# An antibody Fv against HndB, mutation by mutation

The surface covered by this antibody Fv consisted mostly of loops, offering aromatic rings, aliphatic side chains and exposed backbone. It belonged to the NADP-reducing hydrogenase subunit HndB from a Prolixibacteraceae bacterium.

Target sequence: MQVKVAMATCGIASGAKNVMDFFVRELPKRGIGAVVTQTGCMGYCFAEPTVEITIPGKDPIVFGYVDPAKADEIIERYIKQGELVDGIIPQNYNTITNTD

Starting design: VH: EVQLQESGPGLVKPSETLSLTCTVSGDSISNHNWNWIRQPPGRALEWMGYISPGGNTAYSLSLRSRITISRDTSKNQYSLRLSSVTAADTAMYYCALFEIERLAMAYWGQGTTVTVSS VL: DIVLTQSPSSLSASVGDRVTITCRASESSSLSNHYLLHWFQQKPGKAPKLLIYLASILESGVPSRFSGSGSGTDFTLTISSLQPEDFATYYCQQLHRSTATFGQGTKLEIK

Backbone model:
Amino acid sequence: MQVKVAMATCGIASGAKNVMDFFVRELPKRGIGAVVTQTGCMGYCFAEPTVEITIPGKDPIVFGYVDPAKADEIIERYIKQGELVDGIIPQNYNTITNTD
Amino acid sequence: EVQLQESGPGLVKPSETLSLTCTVSGDSISNHNWNWIRQPPGRALEWMGYISPGGNTAYSLSLRSRITISRDTSKNQYSLRLSSVTAADTAMYYCALFEIERLAMAYWGQGTTVTVSS
Amino acid sequence: DIVLTQSPSSLSASVGDRVTITCRASESSSLSNHYLLHWFQQKPGKAPKLLIYLASILESGVPSRFSGSGSGTDFTLTISSLQPEDFATYYCQQLHRSTATFGQGTKLEIK
């Protein structure tokens, strides 16, 4: 499992460091094996802090407006239970329907 | 359904500060990215800036030295201040919600006109 | 600075015509296979209305005669059969990092 936190200048100003620290601390405590990394800007500055979660065998999901409370909800509902929580940024719409 | 309503003085004197408020209903101001956009008479839309759920701001380069966007979470409002106004700041002013699921400004207020005149 | 150039700036057309409006961005802006390019319709005295988001996705309640296409820096709004209520000004908008930019607008008038 991978957790990627956007840590560019706009993400740092939005509190991305606190969010990364939350995942690094809480995932092991809850018995979840994951690699937590920081990334450069994902380009979602209007929706920062942003976090990409990749569960093995599933497509990546990007969440926006992530603070420690939302990160807790993501762990308990999405990571543990497979439930989609609010704040998912759209994925892959244009590749299916957008041909000239 | 989220609703946005702009309010403030319709007339501001040159060199003074333009001050507008957007009142939000149907959701918390702390949950979204909130924007100000303006439109001079007969001219194009101009994005001015936003305030994020975390309270961080971003401003257009042309306005950065004169603009402040702030919020009051207890009143569910956010505000625009634009200092040192001139006739070029005469415009219709809109507040707008950036919606994360569309990555777009999907909800707009109806707008309020501000005239800068002696 | 990002610049969006719409073509044409103004256009006269008749009901039933097929209309094409273009938007060219000075830089591409895309994330996770999304182009951060949107189209708005604005009628006189009204707030802009979102028509198409992420280049090609039709907003709910918008008639299917509207469509968006394009990639990279070149985008197109098409109205397949113009209706009387479609006479308006159309704006493209791009989000790039922490800024948003509108095109100069295309005014669509009755011929």

Every structure and outcome here reflects a computed view of the interface, and none was measured in a laboratory. Numbering runs sequentially along each chain, without an antibody scheme. Binder residues are marked heavy or light, and all others belong to the target.

Initially, heavy W47, Y50 and F98 and light L95 surrounded target F46, while light CDR-L1 reached target Y44, P90 and Q91. Each mutant was built on the reference, meaning the best design so far.

## 1. Heavy N33D + light I57K

Heavy N33 hydrogen-bonded to the backbone of target F46 and contacted Y65, while light I57 grazed target N94. Relative to the reference, the mutations greatly weakened the predicted association. No reliable pose emerged, but aspartate lacks asparagine's hydrogen-bond donor, which may have mattered.

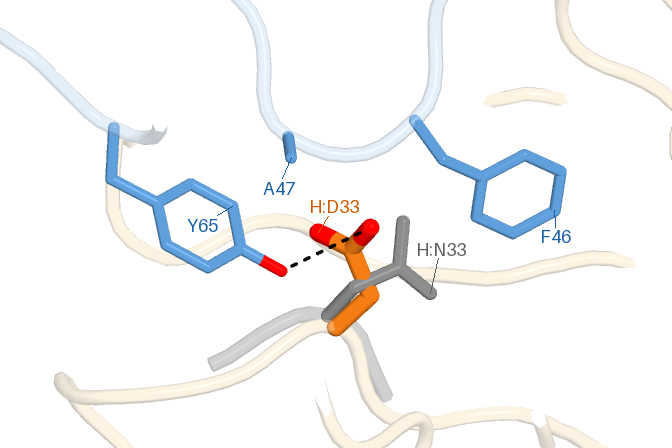
Heavy N33D beside target F46, A47 and Y65, with the old side chain gray, the new one orange and target residues blue. Only one of the repeated predictions is pictured each time, with dashes for its possible hydrogen bonds; the text counts only contacts that most of the models share.

## 2. Heavy E101S + light S56D

Heavy E101 skimmed target I88 and P90, and light S56 skimmed target N94, T97 and N98. For this mutant, predicted association was on par with the reference, which was kept. Heavy S101 stayed marginal and light D56 made no lasting contact, suggesting that neither side chain contributed much.

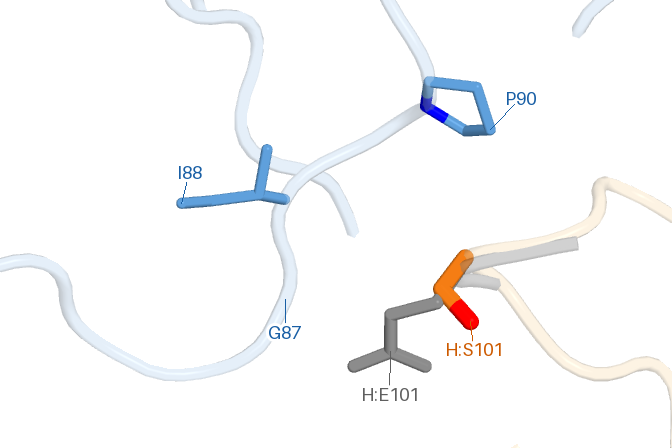
Heavy E101S with target G87, I88 and P90.

## 3. Heavy I100L + light S32K

Heavy I100 rested against target A47, G64, Y65, G87 and I89, and light S32 hydrogen-bonded to target Y44. The pair made a better predicted binder, which became the reference.

Heavy L100 kept those partners except G64, and light K32 formed a salt bridge with target E52. The heavy E101 backbone also gained a hydrogen bond to target Y93. Either charge pairing or leucine's different branching could have helped.

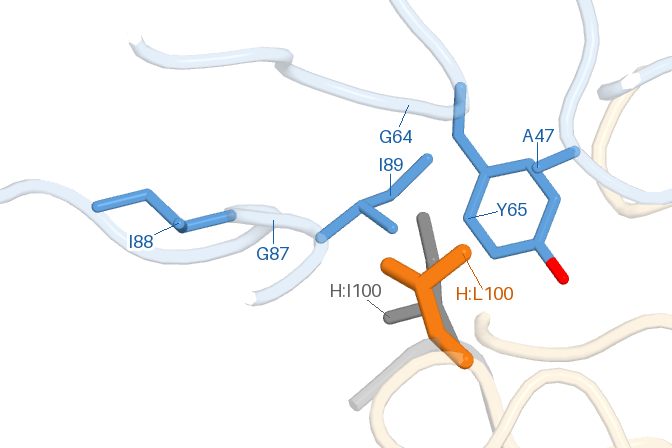
Heavy I100L among target A47, G64, Y65, G87 and I89.

## 4. Heavy F98Y + light N33V

Heavy F98 lay against target F46, and light N33 hydrogen-bonded to the target Q91 backbone. The mutations weakened the modelled association relative to the reference. Heavy Y98 added contacts with target A47 and Y65, but light V33 could only lean on target Q91, and the shifted pose lost the Y93 hydrogen bond. Those losses perhaps outweighed the gains.

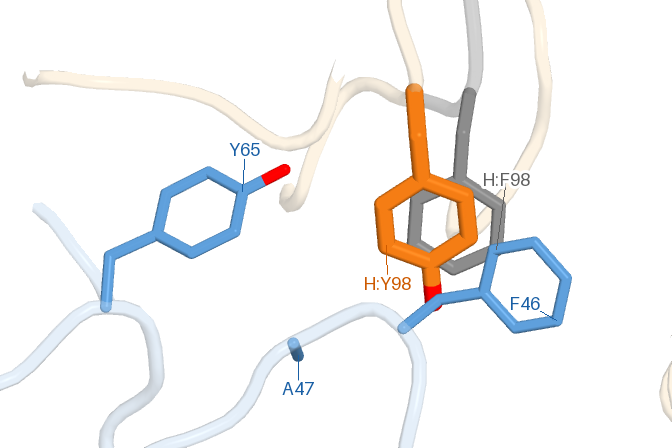
Heavy F98Y with target F46, A47 and Y65.

## 5. Heavy N35L + light Y35G

Heavy N35 just reached target F46, and light Y35 had no stable target partner. Predicted association was disfavored relative to the reference. Neither replacement added a contact, yet the pose moved and heavy E101 released target P90 and Y93. The original residues may have supported the binding loops indirectly.

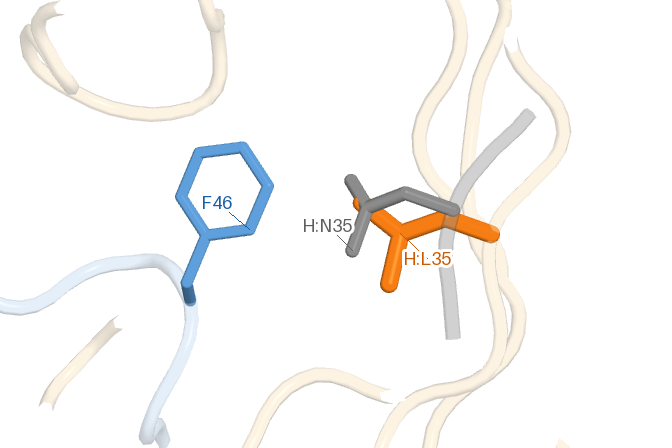
Heavy N35L near target F46.

## 6. Heavy N35Q + light I57S

Heavy N35 grazed target F46, while light I57 now rested on target Y93. These mutations made a poorer predicted binder than the reference. The longer glutamine pressed against F46, but the small serine lost Y93 and the pose shifted. Crowding at one ring or lost cover at the other could explain this.

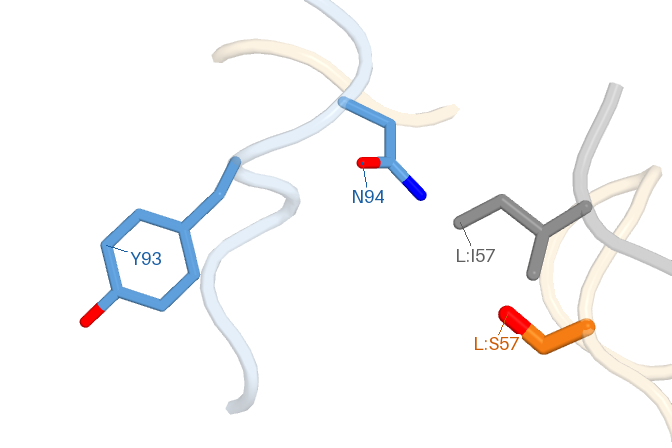
Light I57S with target Y93 and N94.

## 7. Heavy Y50W + light L54W

Heavy Y50 contacted target F46, and light L54 contacted target Y93. Relative to the reference, the pair weakened the computed association. Both tryptophans kept those partners and light W54 added target P90, but heavy W47 lost target F46. The larger rings possibly disturbed neighboring contacts.

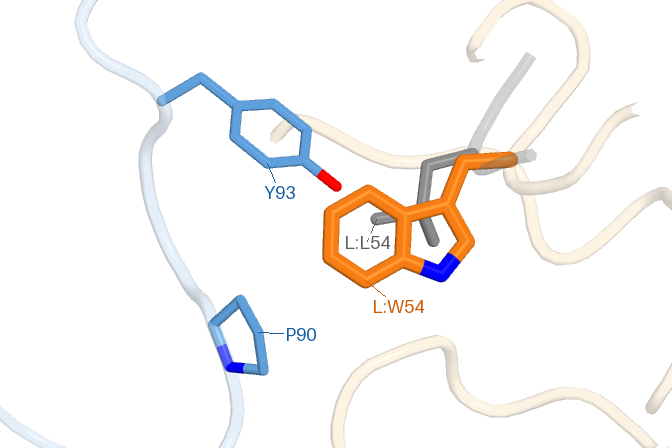
Light L54W beside target P90 and Y93.

## 8. Heavy Y50H

Heavy Y50 formed part of the wall around target F46. With histidine there, predicted association was disfavored relative to the reference. The contact persisted, so the smaller, more polar ring presumably made a poorer partner for phenylalanine. Together with the tryptophan mutant, this hinted that aromaticity alone was insufficient.

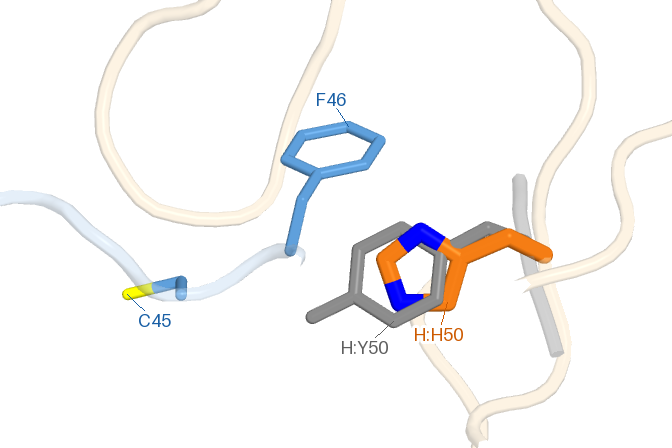
Heavy Y50H with target C45 and F46.

## 9. Heavy N33D + light L54I

Heavy N33 hydrogen-bonded to the target F46 backbone, and light L54 lay on target Y93. The mutant was predicted to be a far poorer binder than the reference.

Light I54 kept its partner, whereas heavy D33 exchanged the bond to target F46 for contacts with Y65. Both mutants containing heavy N33D fared very badly, suggesting a need for a hydrogen-bond donor, although neither isolated that mutation.

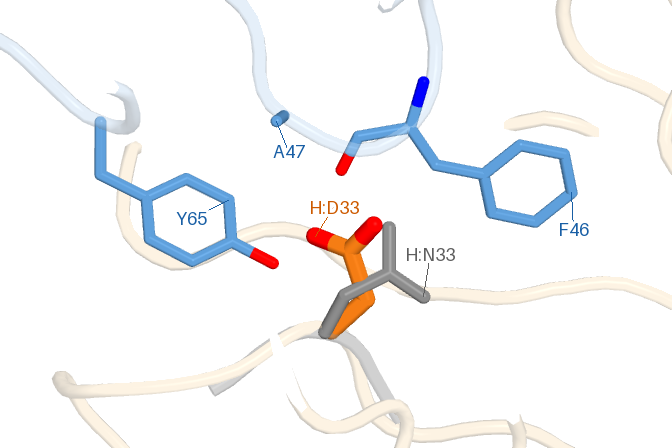
Heavy N33D with target F46, A47 and Y65.

## 10. Heavy L103T + light L95F

Heavy L103 spanned target Y44 and I89, and light L95 touched target F46. The mutations weakened the predicted association relative to the reference. Threonine reached only I89, while phenylalanine retained F46 in a shifted pose. Shorter hydrophobic reach or extra bulk beside F46 may have been responsible.

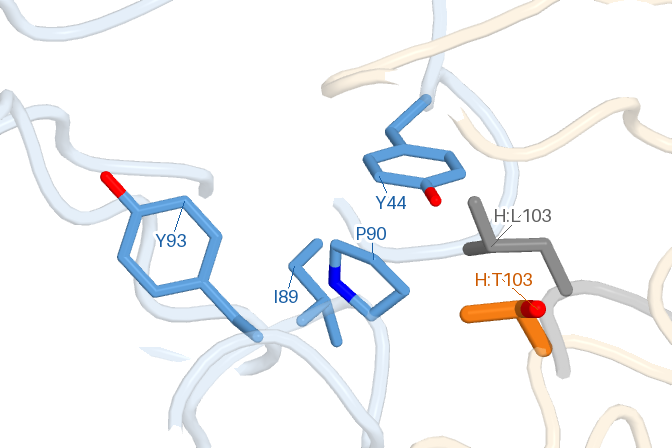
Heavy L103T among target Y44, I89, P90 and Y93.

## 11. Heavy E99T + light I57N

Heavy E99 had no persistent target contact, and light I57 lay against target Y93. For this mutant, predicted association was favored over the reference, and both mutations were carried forward.

Heavy T99 likewise lacked a partner and light N57 retained target Y93, so contacts did not explain the gain. Removing a charge within CDR-H3 might have settled that loop.

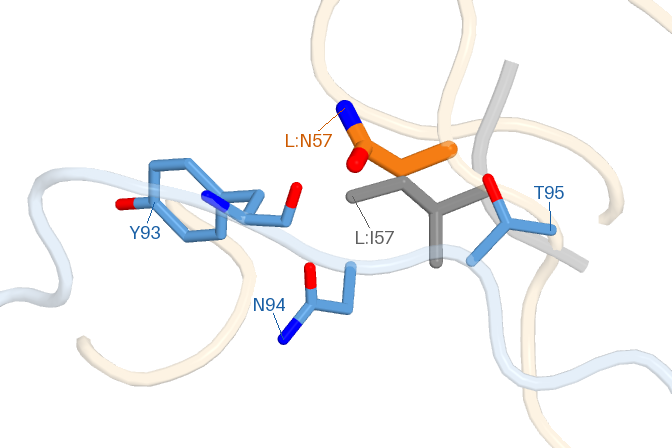
Light I57N beside target Y93, N94 and T95.

## 12. Heavy L100I + light K32S

This pair restored two starting residues. Heavy L100 had contacted target A47, Y65, G87 and I89, and light K32 had paired with target E52. The reversal made a poorer predicted binder than the reference.

Isoleucine regained target G64, but the salt bridge vanished, and light H34, Y53 and L54 all left target Y93 as the pose shifted. The leucine and lysine pair apparently favored an orientation that engaged Y93.

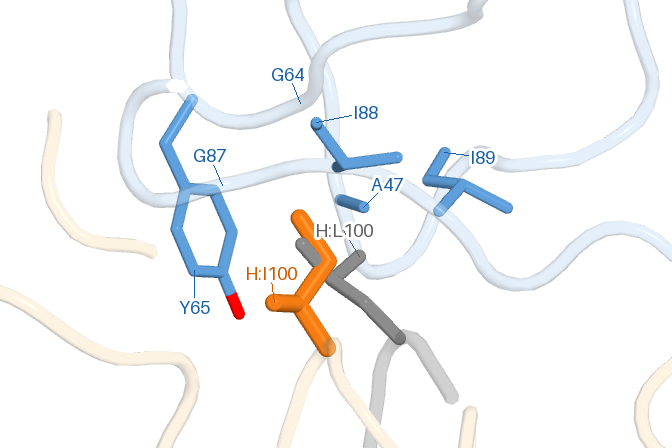
Heavy L100I among target A47, G64, Y65, G87 and I89.

## 13. Light Y53D + light S60M

Light Y53, a framework residue, rested on target Y93, while light S60 had no regular target partner. Relative to the reference, the mutations weakened the modelled association. Neither new residue held a contact, making the lost aromatic packing the likelier cause.

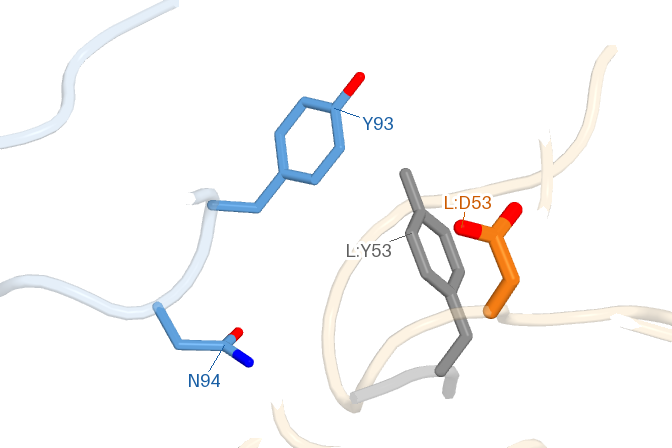
Light Y53D with target Y93 and N94.

## 14. Light L31T

Light L31 leaned on target Y44. With threonine there, predicted association was strongly favored over the reference, and this mutant replaced it.

Light T31 contacted both target G43 and Y44, and light N33 gained a hydrogen bond to target Q91. The smaller side chain probably let CDR-L1 fit more closely. Light K32 lost its salt bridge to target E52, which thus appeared dispensable here.

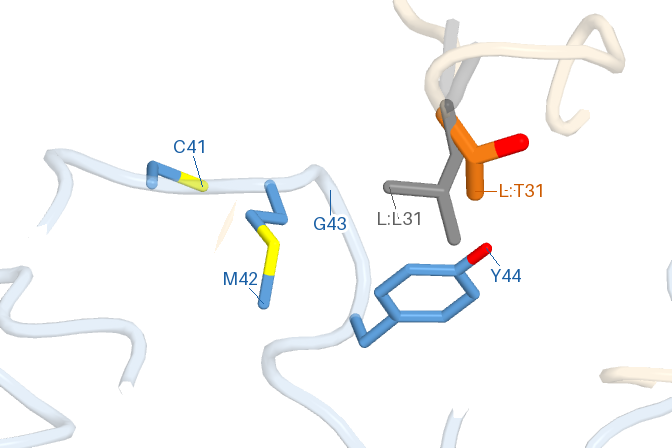
Light L31T beside target C41, M42, G43 and Y44.

## 15. Heavy N35D + light L95A

Light L95 packed against target F46, which heavy N35 only brushed. The pair made a far poorer predicted binder than the reference. Alanine scarcely reached the ring, aspartate made no lasting contact, and heavy W47 and M105 lost it as the pose moved. A cavity or a nearby charge could have disrupted this hydrophobic pocket.

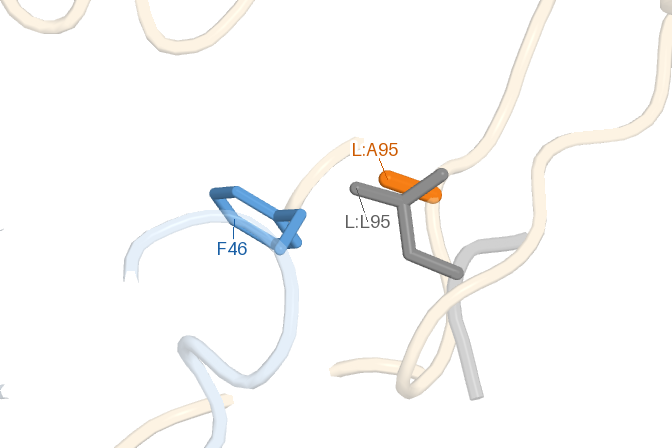
Light L95A near target F46.

## 16. Heavy L100F + light Y53I

Heavy L100 sat among target A47, Y65, G87 and I89, and light Y53 met target Y93. The mutations greatly weakened the predicted association relative to the reference. All these contacts survived, and heavy F100 even added target G64 and a backbone hydrogen bond to Y93. The contacts left the decline unexplained, though poorer shape matching was possible.

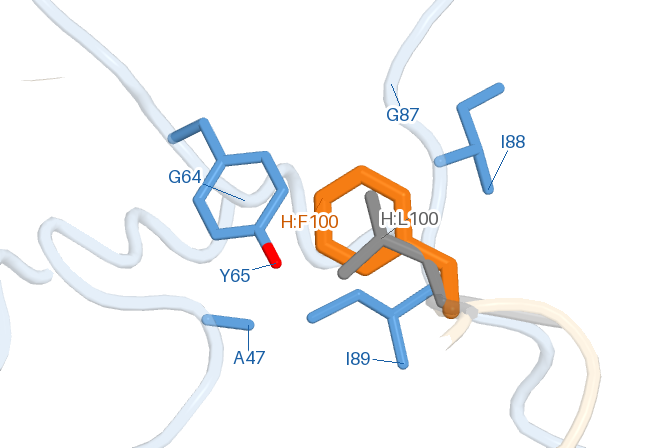
Heavy L100F among target A47, G64, Y65, G87 and I89.

## 17. Heavy N31F + light L54N

Heavy N31 skimmed target Y65, and light L54 covered target Y93. Predicted association was disfavored relative to the reference. Heavy F31 remained peripheral, while light N54 replaced packing with a hydrogen bond to target Y93. That bond may not have repaid the lost nonpolar contact.

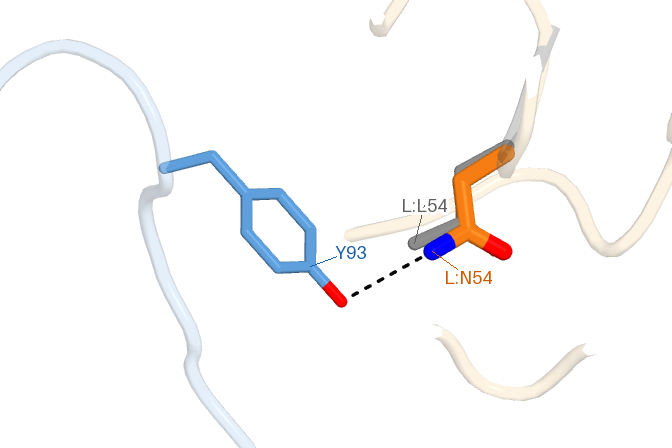
Light L54N beside target Y93.

## 18. Heavy N31Q + light L95F

Heavy N31 lay at the edge of target Y65, and light L95 bordered target F46. The mutations made a far poorer predicted binder than the reference. Both positions kept their partners, but the pose shifted, separating heavy M105 from target F46 and heavy L100 from target I89. Both mutants containing light L95F moved, suggesting that phenylalanine crowded the pocket.

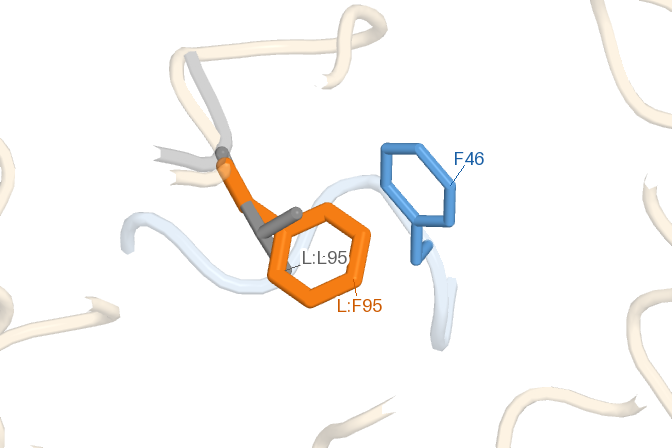
Light L95F beside target F46.

## What the predictions favored

The best design was mutant 14, carrying heavy E99T + I100L and light L31T + S32K + I57N. It was predicted to bind far better than the start, with a confidently modelled interface.

Final design: VH: EVQLQESGPGLVKPSETLSLTCTVSGDSISNHNWNWIRQPPGRALEWMGYISPGGNTAYSLSLRSRITISRDTSKNQYSLRLSSVTAADTAMYYCALFTLERLAMAYWGQGTTVTVSS VL: DIVLTQSPSSLSASVGDRVTITCRASESSSTKNHYLLHWFQQKPGKAPKLLIYLASNLESGVPSRFSGSGSGTDFTLTISSLQPEDFATYYCQQLHRSTATFGQGTKLEIK

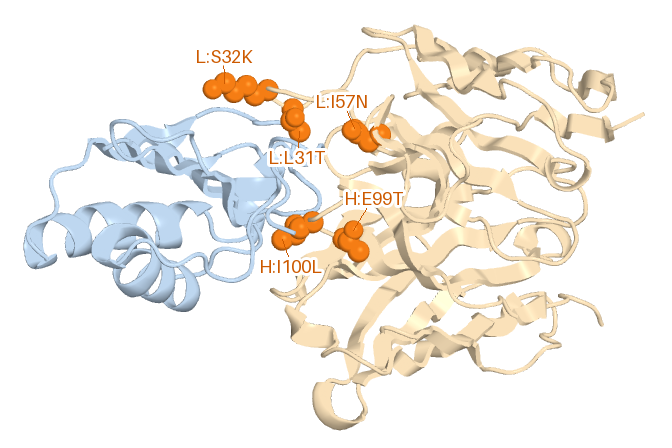
The final complex, with the target pale blue, the binder pale orange and side chains differing from the start as orange spheres.

The predictions favored a fitted hydrophobic pocket for target F46, built from heavy W47, Y50, F98 and M105 and light L95, with heavy N33 donating a hydrogen bond to the target backbone. Leucines suited heavy 100, against target A47, Y65, G87 and I89, and heavy 103, across target Y44 and I89. Target Y93 was best enclosed by aromatic light Y53 and aliphatic light L54, alongside light H34 and N57 and a bond from the heavy E101 backbone. The clearest single gain came from a small threonine at light 31, facing target G43 and Y44.

The predictions disfavored histidine at heavy 50. Less certainly, because these mutations came in pairs, they argued against aspartate at heavy 33, replacing heavy N35, enlarging or shrinking light L95, phenylalanine at heavy 100, and stripping nonpolar cover from target Y93. Overall, they favored side chains that fitted the available space over ones that merely added contacts.